Side-chain requirements of a nanobody directed at a HigB family toxin

A site that mixes aromatic rings, charged groups and exposed strand backbone poses a difficult chemical problem, because a binder must cover nonpolar surface while compensating the polar groups it deprives of water. The target here, a type II toxin-antitoxin system HigB family toxin from Pseudomonadota, presents such a site to a 123-residue nanobody. All structures and binding changes described are computed predictions, not measurements.

The target sequence is MRIISKTALVQFWTAHPQAESRLQAWYAALSKCQASDFNELKQTFSTADYVPKKYTVFDVGGNAYRVIAVIHYNTQMAYIRAVLTHAEYDKWTKDNRGK

The starting nanobody sequence is QLQLVESGGGLVQAGGSLRLSCTASGFTYNMGWFRQGPGKEREFVASISRSDGSTNYADSVKGRFTISRDNAKNTLYLQMNSLKSEDTAVYYCAATTFIVVDLEADSDFAFYWGKGTRVTVSS

A model of the two together, with the target as the first chain:
């Protein structure tokens, strides 16, 4: 898929240097991915989760980091919307995901 | 708990100017202004990123409003010029504590909101 954009990852790992290698590996894996739907995506990203009504949540570095994206399977585009630590994601899910 | 406190609202005549402030009690990443006019849904006004200072504006305020922030003071500003009656609203400060690429598109990531400051633009 084409990923828009790597800038959010660079900003994140500038503040979290230990995340760089894991986020670069995730970026490379998604760039090569040609999944046509979420079920096919999970063949490459087995721990990925879909959040109604538009978000795909990727686990990166085991349970250390999350990348939240909107994926357009028909155009093979992935739009990065947020990059967070595990703790930040847990707070987000408590406050927002259950709506 | 992160708190956001807006100030600077008031009554102003059309064509006038007003400057809103929002002070955060702790670290913020994205910050923005939203507004809710009488009987309307809350709408995006402007946002600014901590990391690169990039800004985004709603079409209705481009060229008239300027968003800025002072990270040392944890303070967000909105300079509003050439005010119109349709700018009458309660203005809300909003913030995230993590990186959000586009706060306009993903306002659900704004975990923290102020109580708002009222702006009334009279003719």
């Amino acid at each position: 898929m084409r990923i828009i954009s790597k800038t959010a990852l660079v900003q994140f790992w500038t503040a979290h240097p230990q995340a760089e290698s894991r986020l670069q590996a995730w970026y490379a894996a998604l760039s090569k991915c040609q999944a046509s739907d979420f079920n096919e995506l999970k063949q490459t990203f087995s721990t990925a989760d879909y959040v109604p009504k538009k978000y795909t949540v990727f686990d990166v570095g085991g349970n250390a980091y999350r990348v939240i994206a909107v994926i357009h399977y028909n155009t093979q585009m992935a739009y990065i919307r947020a990059v967070l630590t595990h703790a930040e994601y847990d707070k987000w899910t408590k406050d927002n995901r259950g709506k | 708990q992160l708190q956001l406190v807006e100030s600077g609202g008031g009554l102003v005549q059309a064509g006038g100017s007003l400057r809103l402030s929002c002070t955060a009690s702790g670290f913020t990443y994205n910050m923005g202004w939203f507004r809710q006019g009488p009987g309307k849904e809350r709408e995006f006004v402007a946002s600014i990123s901590r990391s690169d200072g990039s800004t985004n504006y709603a079409d209705s305020v481009k060229g008239r409003f300027t968003i800025s922030r002072d990270n040392a003071k944890n303070t967000l500003y909105l300079q509003m010029n050439s005010l119109k009656s349709e700018d009458t609203a309660v203005y809300y400060c909003a913030a995230t504590t993590f990186i959000v690429v586009d706060l306009e598109a993903d306002s659900d990531f704004a975990f923290y909101w102020g109580k708002g400051t009222r702006v009334t633009v009279s003719s």

Numbering runs sequentially along each chain and follows no antibody scheme. Each design is built on and compared with the incumbent, the best design so far. Substituted residues always belong to the binder, and the partners they touch belong to the target.

The first design has serine in place of Asp106 and valine in place of Phe111. The aspartate forms salt bridges with the target's Lys54 and Arg81 and a hydrogen bond with Tyr55, while the phenylalanine rests against Lys91 and Trp92. The predicted verdict is greatly reduced binding. No reliable pose emerges, and lost charge pairing is a plausible cause.

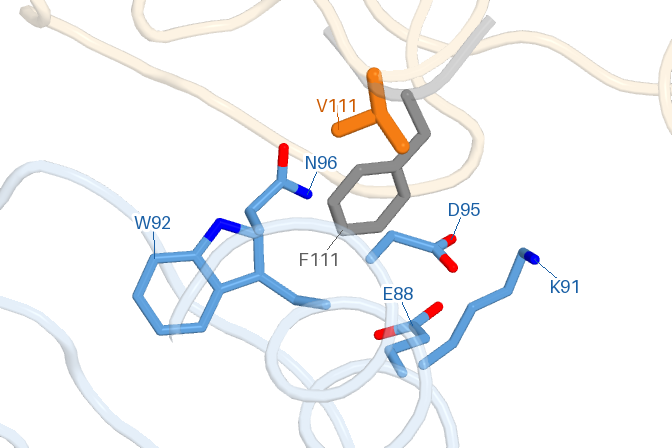
Valine in place of Phe111 is laid onto the earlier pose near target Lys91 and Trp92, with the old side chain gray, the new one orange and the target blue. The close-ups each come from a single predicted structure, whose polar contacts are dashed; only those that persist from model to model count as bonds in the text.

The next design puts methionine in place of Ser51, which hydrogen-bonds to Gln11, and threonine in place of Phe111, the ring against Lys91 and Trp92. The modelled hold on the target is tighter, and this design becomes the incumbent. Met51 lies against Gln11, Thr111 touches Trp92, and the binder's Asp108 gains a backbone hydrogen bond to Trp92. The ring at 111 appears dispensable, though neither substitution can claim the gain alone.

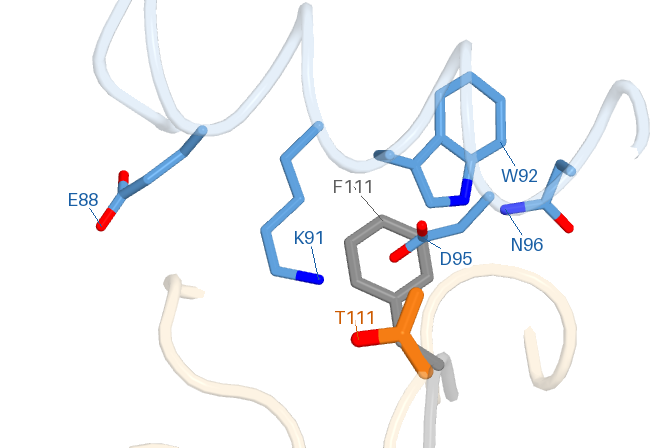
Threonine in place of Phe111 is shown with target Lys91 and Trp92.

Aspartate in place of Val101 is then paired with leucine in place of Asp106. The valine touches Ile80 and pairs its backbone with that of Arg81, a salt-bridge partner of Asp106. The computed effect is unfavorable for binding. Asp101 keeps the backbone bond but trades Ile80 for Ala8, and Leu106 finds no lasting partner. The binder's Asp102 and Asp108 take over Arg81 and Tyr55 respectively, apparently an incomplete compensation.

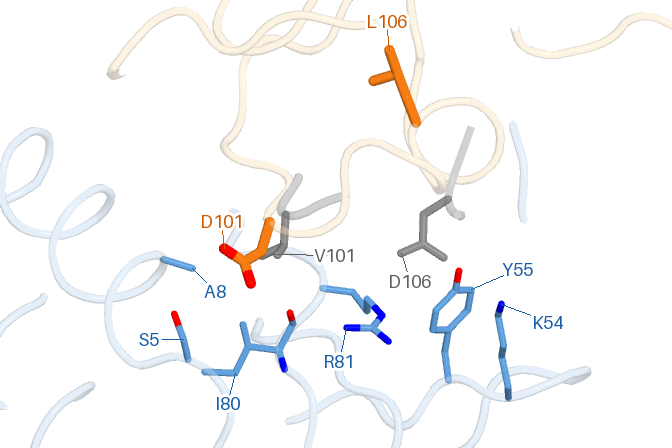
Aspartate in place of Val101 and leucine in place of Asp106 appear with target Lys54, Tyr55, Ile80 and Arg81.

Another design combines leucine in place of the salt-bridging Asp106 with asparagine in place of Tyr112, which leans on Lys91. The prediction makes this pair a loser for binding. Neither new residue keeps steady contact, and although the binder's Asp102 and Asp108 step in again, its Ile99 loses a backbone hydrogen bond to target Val83. The disturbance seems to reach the strand pairing.

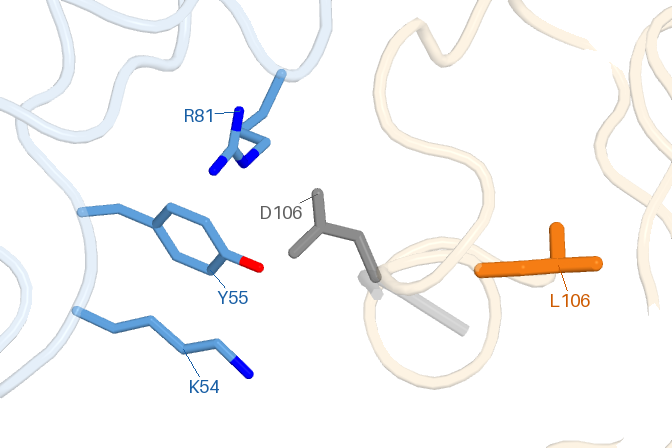
Leucine in place of Asp106 is shown with target Lys54, Tyr55 and Arg81.

Phenylalanine in place of Ile99, tryptophan in place of Phe109 and arginine in place of Tyr112 come together. Ile99 sits against Ala8, Gln11 and Phe12 on a target helix, Phe109 lies among Tyr55, Ile68, Ala82 and Trp92, and Tyr112 meets Lys91. Predicted engagement of the target wanes sharply. The binder cannot be placed with confidence, perhaps because larger side chains crowd closely fitted positions.

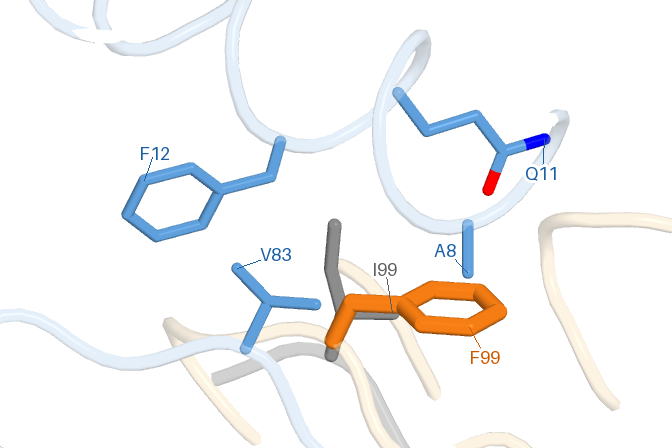
Phenylalanine in place of Ile99 appears with target Ala8, Gln11 and Phe12.

Phenylalanine in place of Asp108 accompanies valine in place of Phe109. The aspartate makes a backbone hydrogen bond to Trp92, part of the nonpolar patch that Phe109 covers. By the calculation, this is a large loss for binding, with no dependable pose. Valine may be too short for the patch, or a ring may suit position 108 poorly.

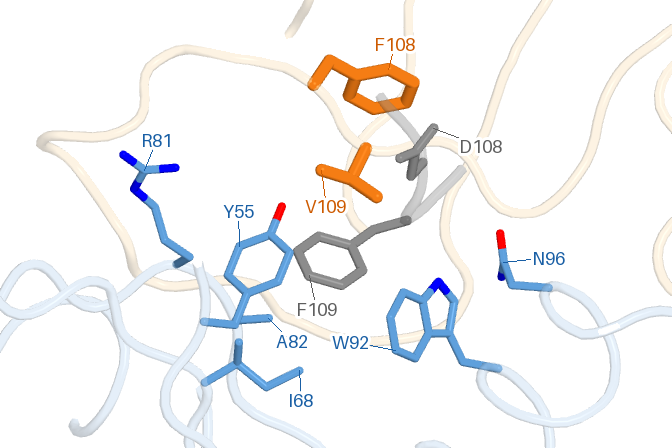
Phenylalanine in place of Asp108 and valine in place of Phe109 are laid onto the earlier pose near target Tyr55, Ile68 and Trp92.

Aspartate in place of Phe98, which covers Ala82, Leu84 and Glu88, is tried with proline in place of Asp106, the partner of Lys54 and Arg81. The computed verdict is much weaker binding, and the geometry is unresolved. The design plausibly brings a negative charge close to target Glu88 while removing one from the basic residues.

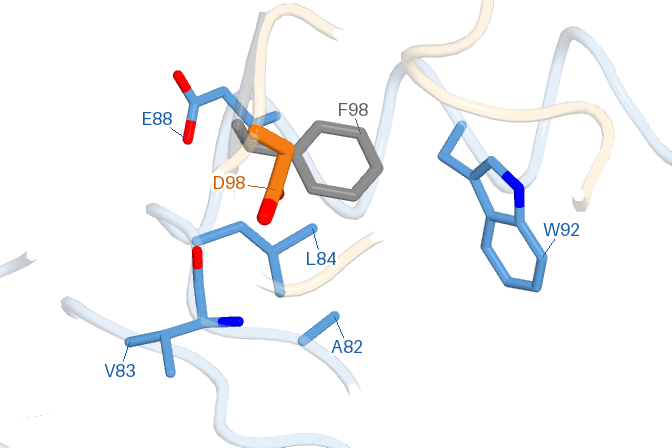
Aspartate in place of Phe98 is laid onto the earlier pose near target Ala82, Leu84 and Glu88.

The following design has phenylalanine in place of Val101, beside Ile80 and Arg81, and tyrosine in place of Asp108, bonded to Trp92. Its predicted hold is looser. Phe101 spreads onto Ala8, Ala82 and Val83, but Tyr108 rests on Trp92 without the hydrogen bond, and the binder's Met51 leaves target Gln11. The added bulk may shift the binder, so that wider contact brings no better fit.

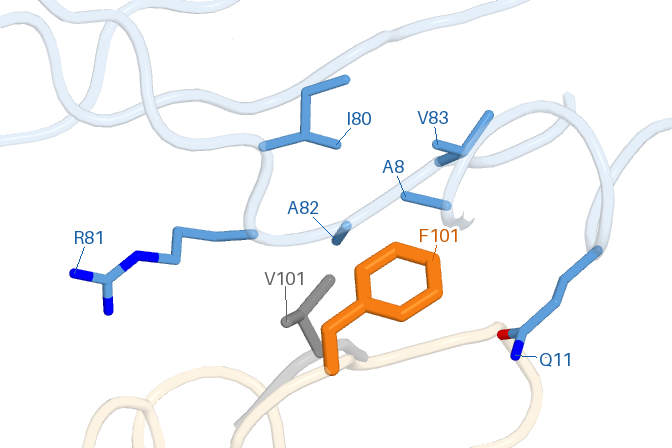
Phenylalanine in place of Val101 is shown with target Ala8, Ile80, Arg81 and Val83.

Tyrosine in place of Ile99, which meets the helix at Phe12, joins phenylalanine in place of Ala105, which only grazes Lys54 and Arg81. The modelled effect is strongly unfavorable. There is no trustworthy pose to inspect, but the result fits the idea that position 99 lacks room for a ring.

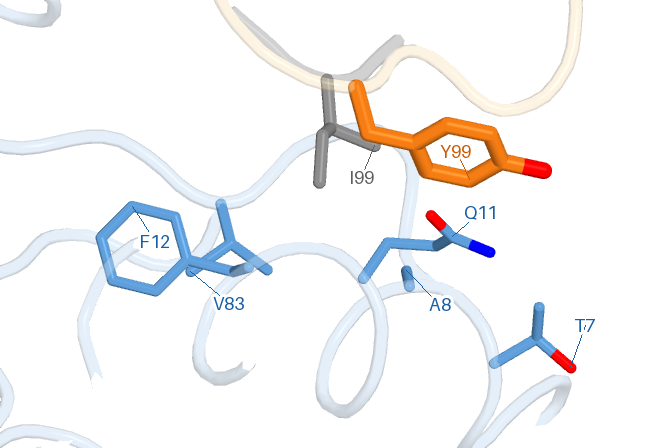
Tyrosine in place of Ile99 appears with target Ala8, Gln11 and Phe12.

Histidine in place of Met51, methionine in place of Val101 and glutamate in place of Ala105 follow. Met51 touches Gln11, Val101 touches Ile80 and Arg81, and Ala105 skims Lys54 and Arg81. The combination counts as a predicted loser for binding. His51 retains Gln11, Met101 exchanges Ile80 for Ala8, and Glu105 forms no salt bridge. The binder's Asp106 also stops packing against Tyr55, suggesting a less well seated loop.

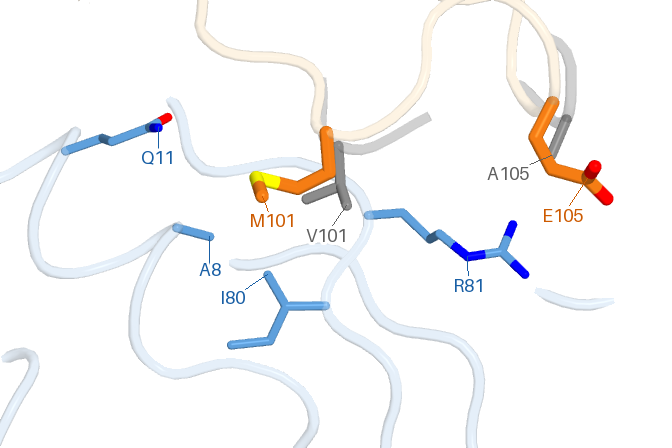
Methionine in place of Val101 and glutamate in place of Ala105 are shown with target Ala8, Ile80 and Arg81.

The next design carries glycine in place of Asp52, glutamine in place of Ile99 and glutamate in place of Asp106. Asp52 brushes Gln11, Ile99 fits against the helix, and Asp106 bridges Lys54 and Arg81. Computed engagement falls steeply, leaving no credible pose. Glutamine may be too polar for its surroundings, and glutamate, despite keeping the charge, may reach too far.

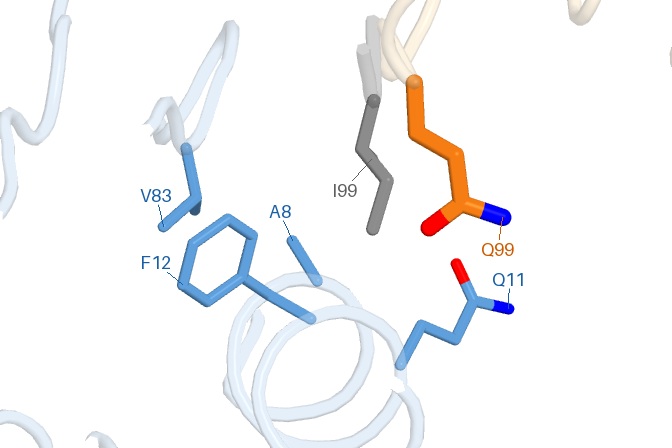
Glutamine in place of Ile99 appears with target Gln11, Phe12 and Val83.

Histidine in place of Ile99, next to Phe12, comes with tyrosine in place of Phe109, next to Ile68 and Trp92. This amounts to a large predicted loss for binding, and the binder's placement is uncertain. Both substitutions put polar atoms into largely nonpolar contacts, where burying them is probably costly.

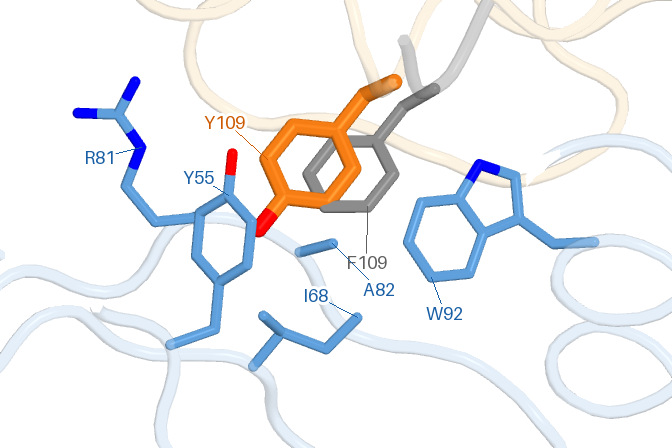
Tyrosine in place of Phe109 is shown with target Tyr55, Ile68 and Trp92.

Leucine in place of Asp106 returns, now with arginine in place of Tyr112, altering the residues that meet Lys54, Tyr55, Arg81 and Lys91. The modelled verdict is reduced binding. Neither newcomer holds a contact, and the binder's Asp102 and Asp108 again reach Arg81 and Tyr55. Target Lys54 gains no replacement salt bridge in any Leu106 design, which may explain their shared shortfall.

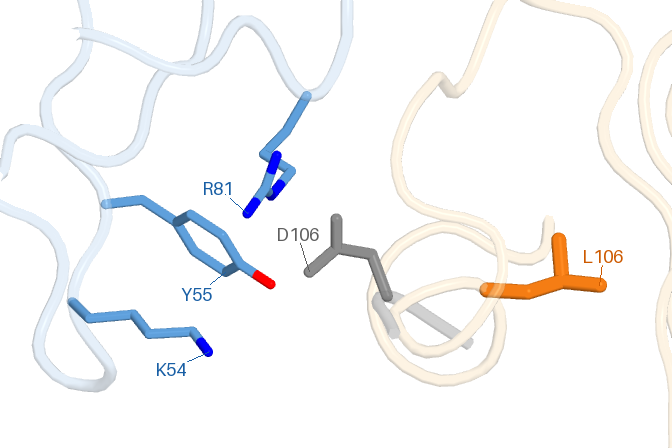
Leucine in place of Asp106 appears with target Lys54, Tyr55 and Arg81.

Histidine in place of Phe98, which lies over Ala82, Leu84 and Glu88, is combined with glutamate in place of Tyr112, the neighbor of Lys91. The expected hold is far looser, with no settled arrangement. A polar ring may suit target Leu84 poorly, or the new glutamate may repel target Glu88.

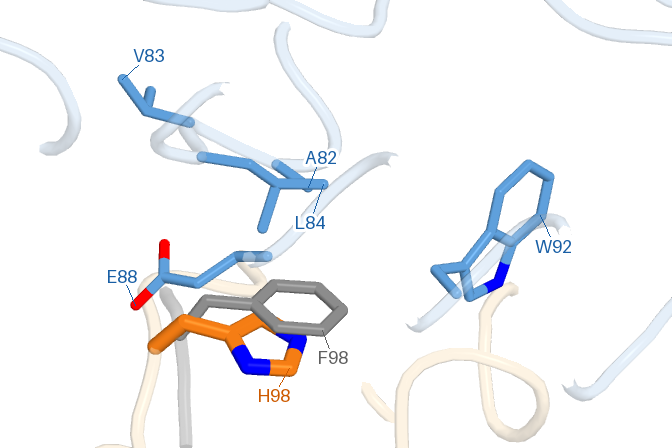
Histidine in place of Phe98 is shown with target Ala82, Leu84 and Glu88.

Asparagine in place of Tyr29, which lightly touches Ala15 and His16, accompanies glycine in place of Met51, which rests on Gln11. The predicted effect is unfavorable for binding. Both positions lose contact, suggesting that this edge of the interface lends some support.

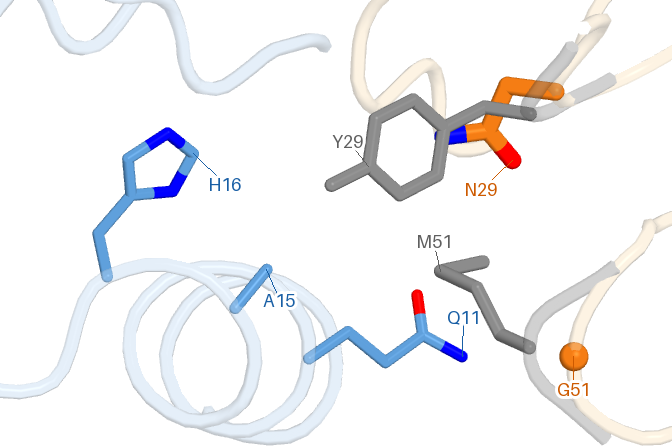
Asparagine in place of Tyr29 and glycine in place of Met51 appear with target Gln11, Ala15 and His16.

Another design has threonine in place of Met51, alanine in place of Phe98 and proline in place of Ser107. Met51 meets Gln11, Phe98 covers Ala82, Leu84 and Glu88, and Ser107 has no regular partner. The calculation makes this a winner for binding, and all three substitutions pass into the incumbent. Thr51 just reaches Gln11, Ala98 keeps Leu84 and Glu88, and the binder's Asp108 gains a backbone hydrogen bond to Asn96. These contacts hardly explain the gain, although Pro107, which stays clear of the target, may stiffen the loop.

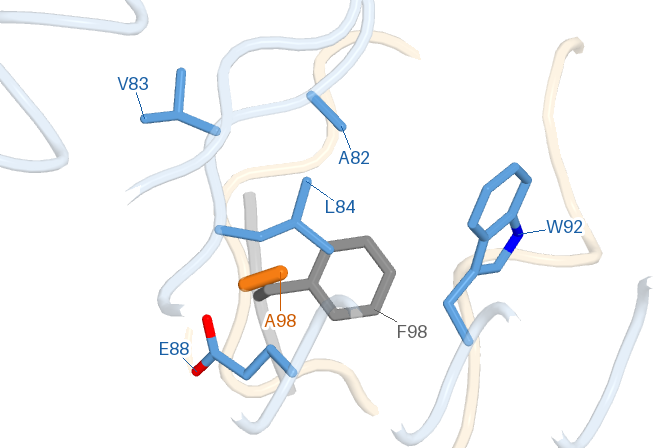
Alanine in place of Phe98 is shown with target Ala82, Leu84 and Glu88.

Asparagine in place of Thr51, asparagine in place of Asp106 and alanine in place of Thr111 are tried next. Thr51 grazes Gln11, Asp106 pairs with Lys54 and Arg81, and Thr111 now touches both Lys91 and Trp92. Modelled engagement wanes severely, and no pose is convincing. Asparagine keeps the shape of aspartate without its charge, so lost salt bridges are the likeliest cause, though not one tested alone.

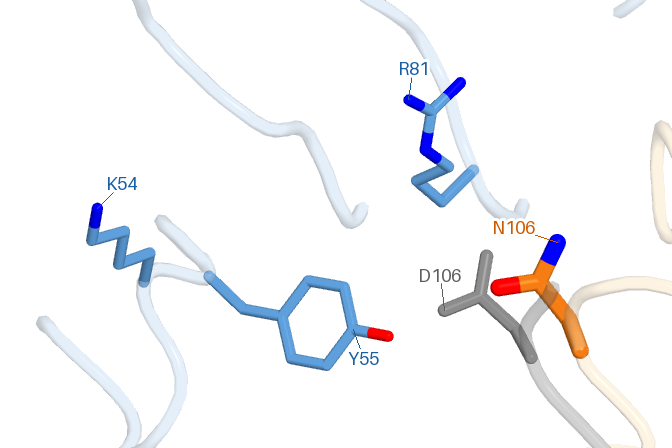
Asparagine in place of Asp106 appears with target Lys54, Tyr55 and Arg81.

Asparagine in place of Tyr29 is now joined by leucine in place of Phe109 and aspartate in place of Thr111. Here Tyr29 brushes Gln11, Phe109 fills its nonpolar patch, and Thr111 meets Lys91 and Trp92. The prediction is neither a gain nor a loss for binding, so the incumbent stands. Asn29 makes no steady contact and Asp111 only faint ones, while Leu109 touches Tyr55, Arg81 and Trp92. Leucine seems an adequate nonpolar substitute, perhaps helped by a new backbone hydrogen bond between the binder's Ala105 and target Lys54.

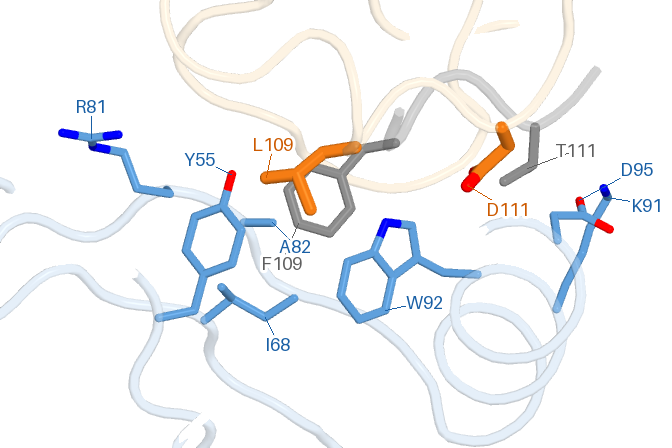
Leucine in place of Phe109 and aspartate in place of Thr111 are shown with target Tyr55, Lys91 and Trp92.

Arginine in place of Thr97, which hydrogen-bonds to Glu88, is paired with asparagine in place of Asp108, which makes a backbone hydrogen bond to Asn96. The predicted verdict is improved binding, and both substitutions are kept. The new arginine lies against Glu88 without a salt bridge, and Asn108 returns the backbone bond to Trp92. The binder's Tyr112 gains a hydrogen bond to Glu88 as its Ala98 withdraws from that residue. Both substitutions make the loop less negative, which may suit the target helix bearing Glu88 and Asp95.

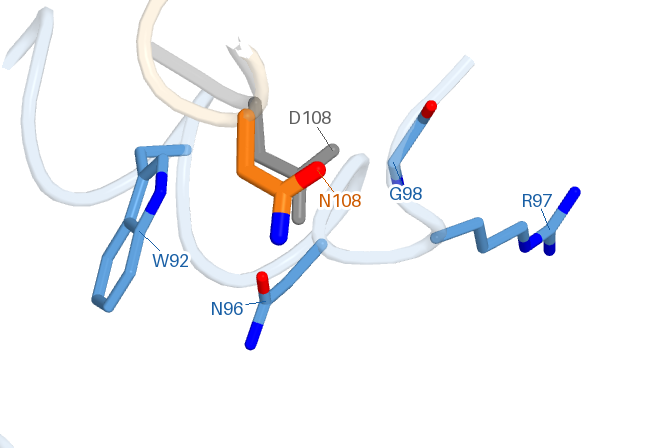
Asparagine in place of Asp108 appears with target Trp92 and Asn96.

This design is the best of the series and is predicted to bind far better than the start, with moderate confidence in its modelled interface. It differs from the start by carrying Thr51, Arg97, Ala98, Pro107, Asn108 and Thr111.

Its sequence is QLQLVESGGGLVQAGGSLRLSCTASGFTYNMGWFRQGPGKEREFVASISRTDGSTNYADSVKGRFTISRDNAKNTLYLQMNSLKSEDTAVYYCAATRAIVVDLEADPNFATYWGKGTRVTVSS

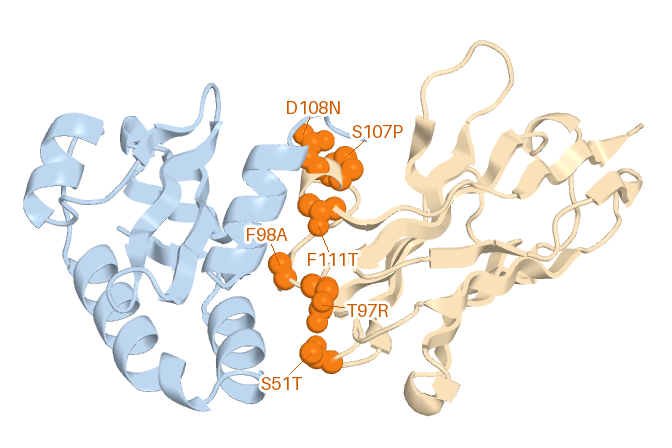
The whole final complex has the target in pale blue and the binder in pale orange, with side chains that differ from the start as orange spheres.

The predictions favor a binder whose long loop pairs its backbone with target Val83 and Arg81 through positions 99 and 101, using the compact, branched side chains of isoleucine and valine. They favor aspartate at 106, facing target Lys54, Tyr55 and Arg81, and phenylalanine or possibly leucine at 109, against target Tyr55 and Trp92. Around this core, the preferred design keeps tyrosine at 112 and has small residues at 51, 98 and 111, proline at 107, arginine at 97 and asparagine at 108.

Because every design alters several positions, these preferences remain inferences. Within that limit, the predictions argue against replacing the binder's Asp106 or Tyr112, against rings or polar groups at 99, added bulk or charge at 101, polar side chains at 98, and aromatic ones at 108.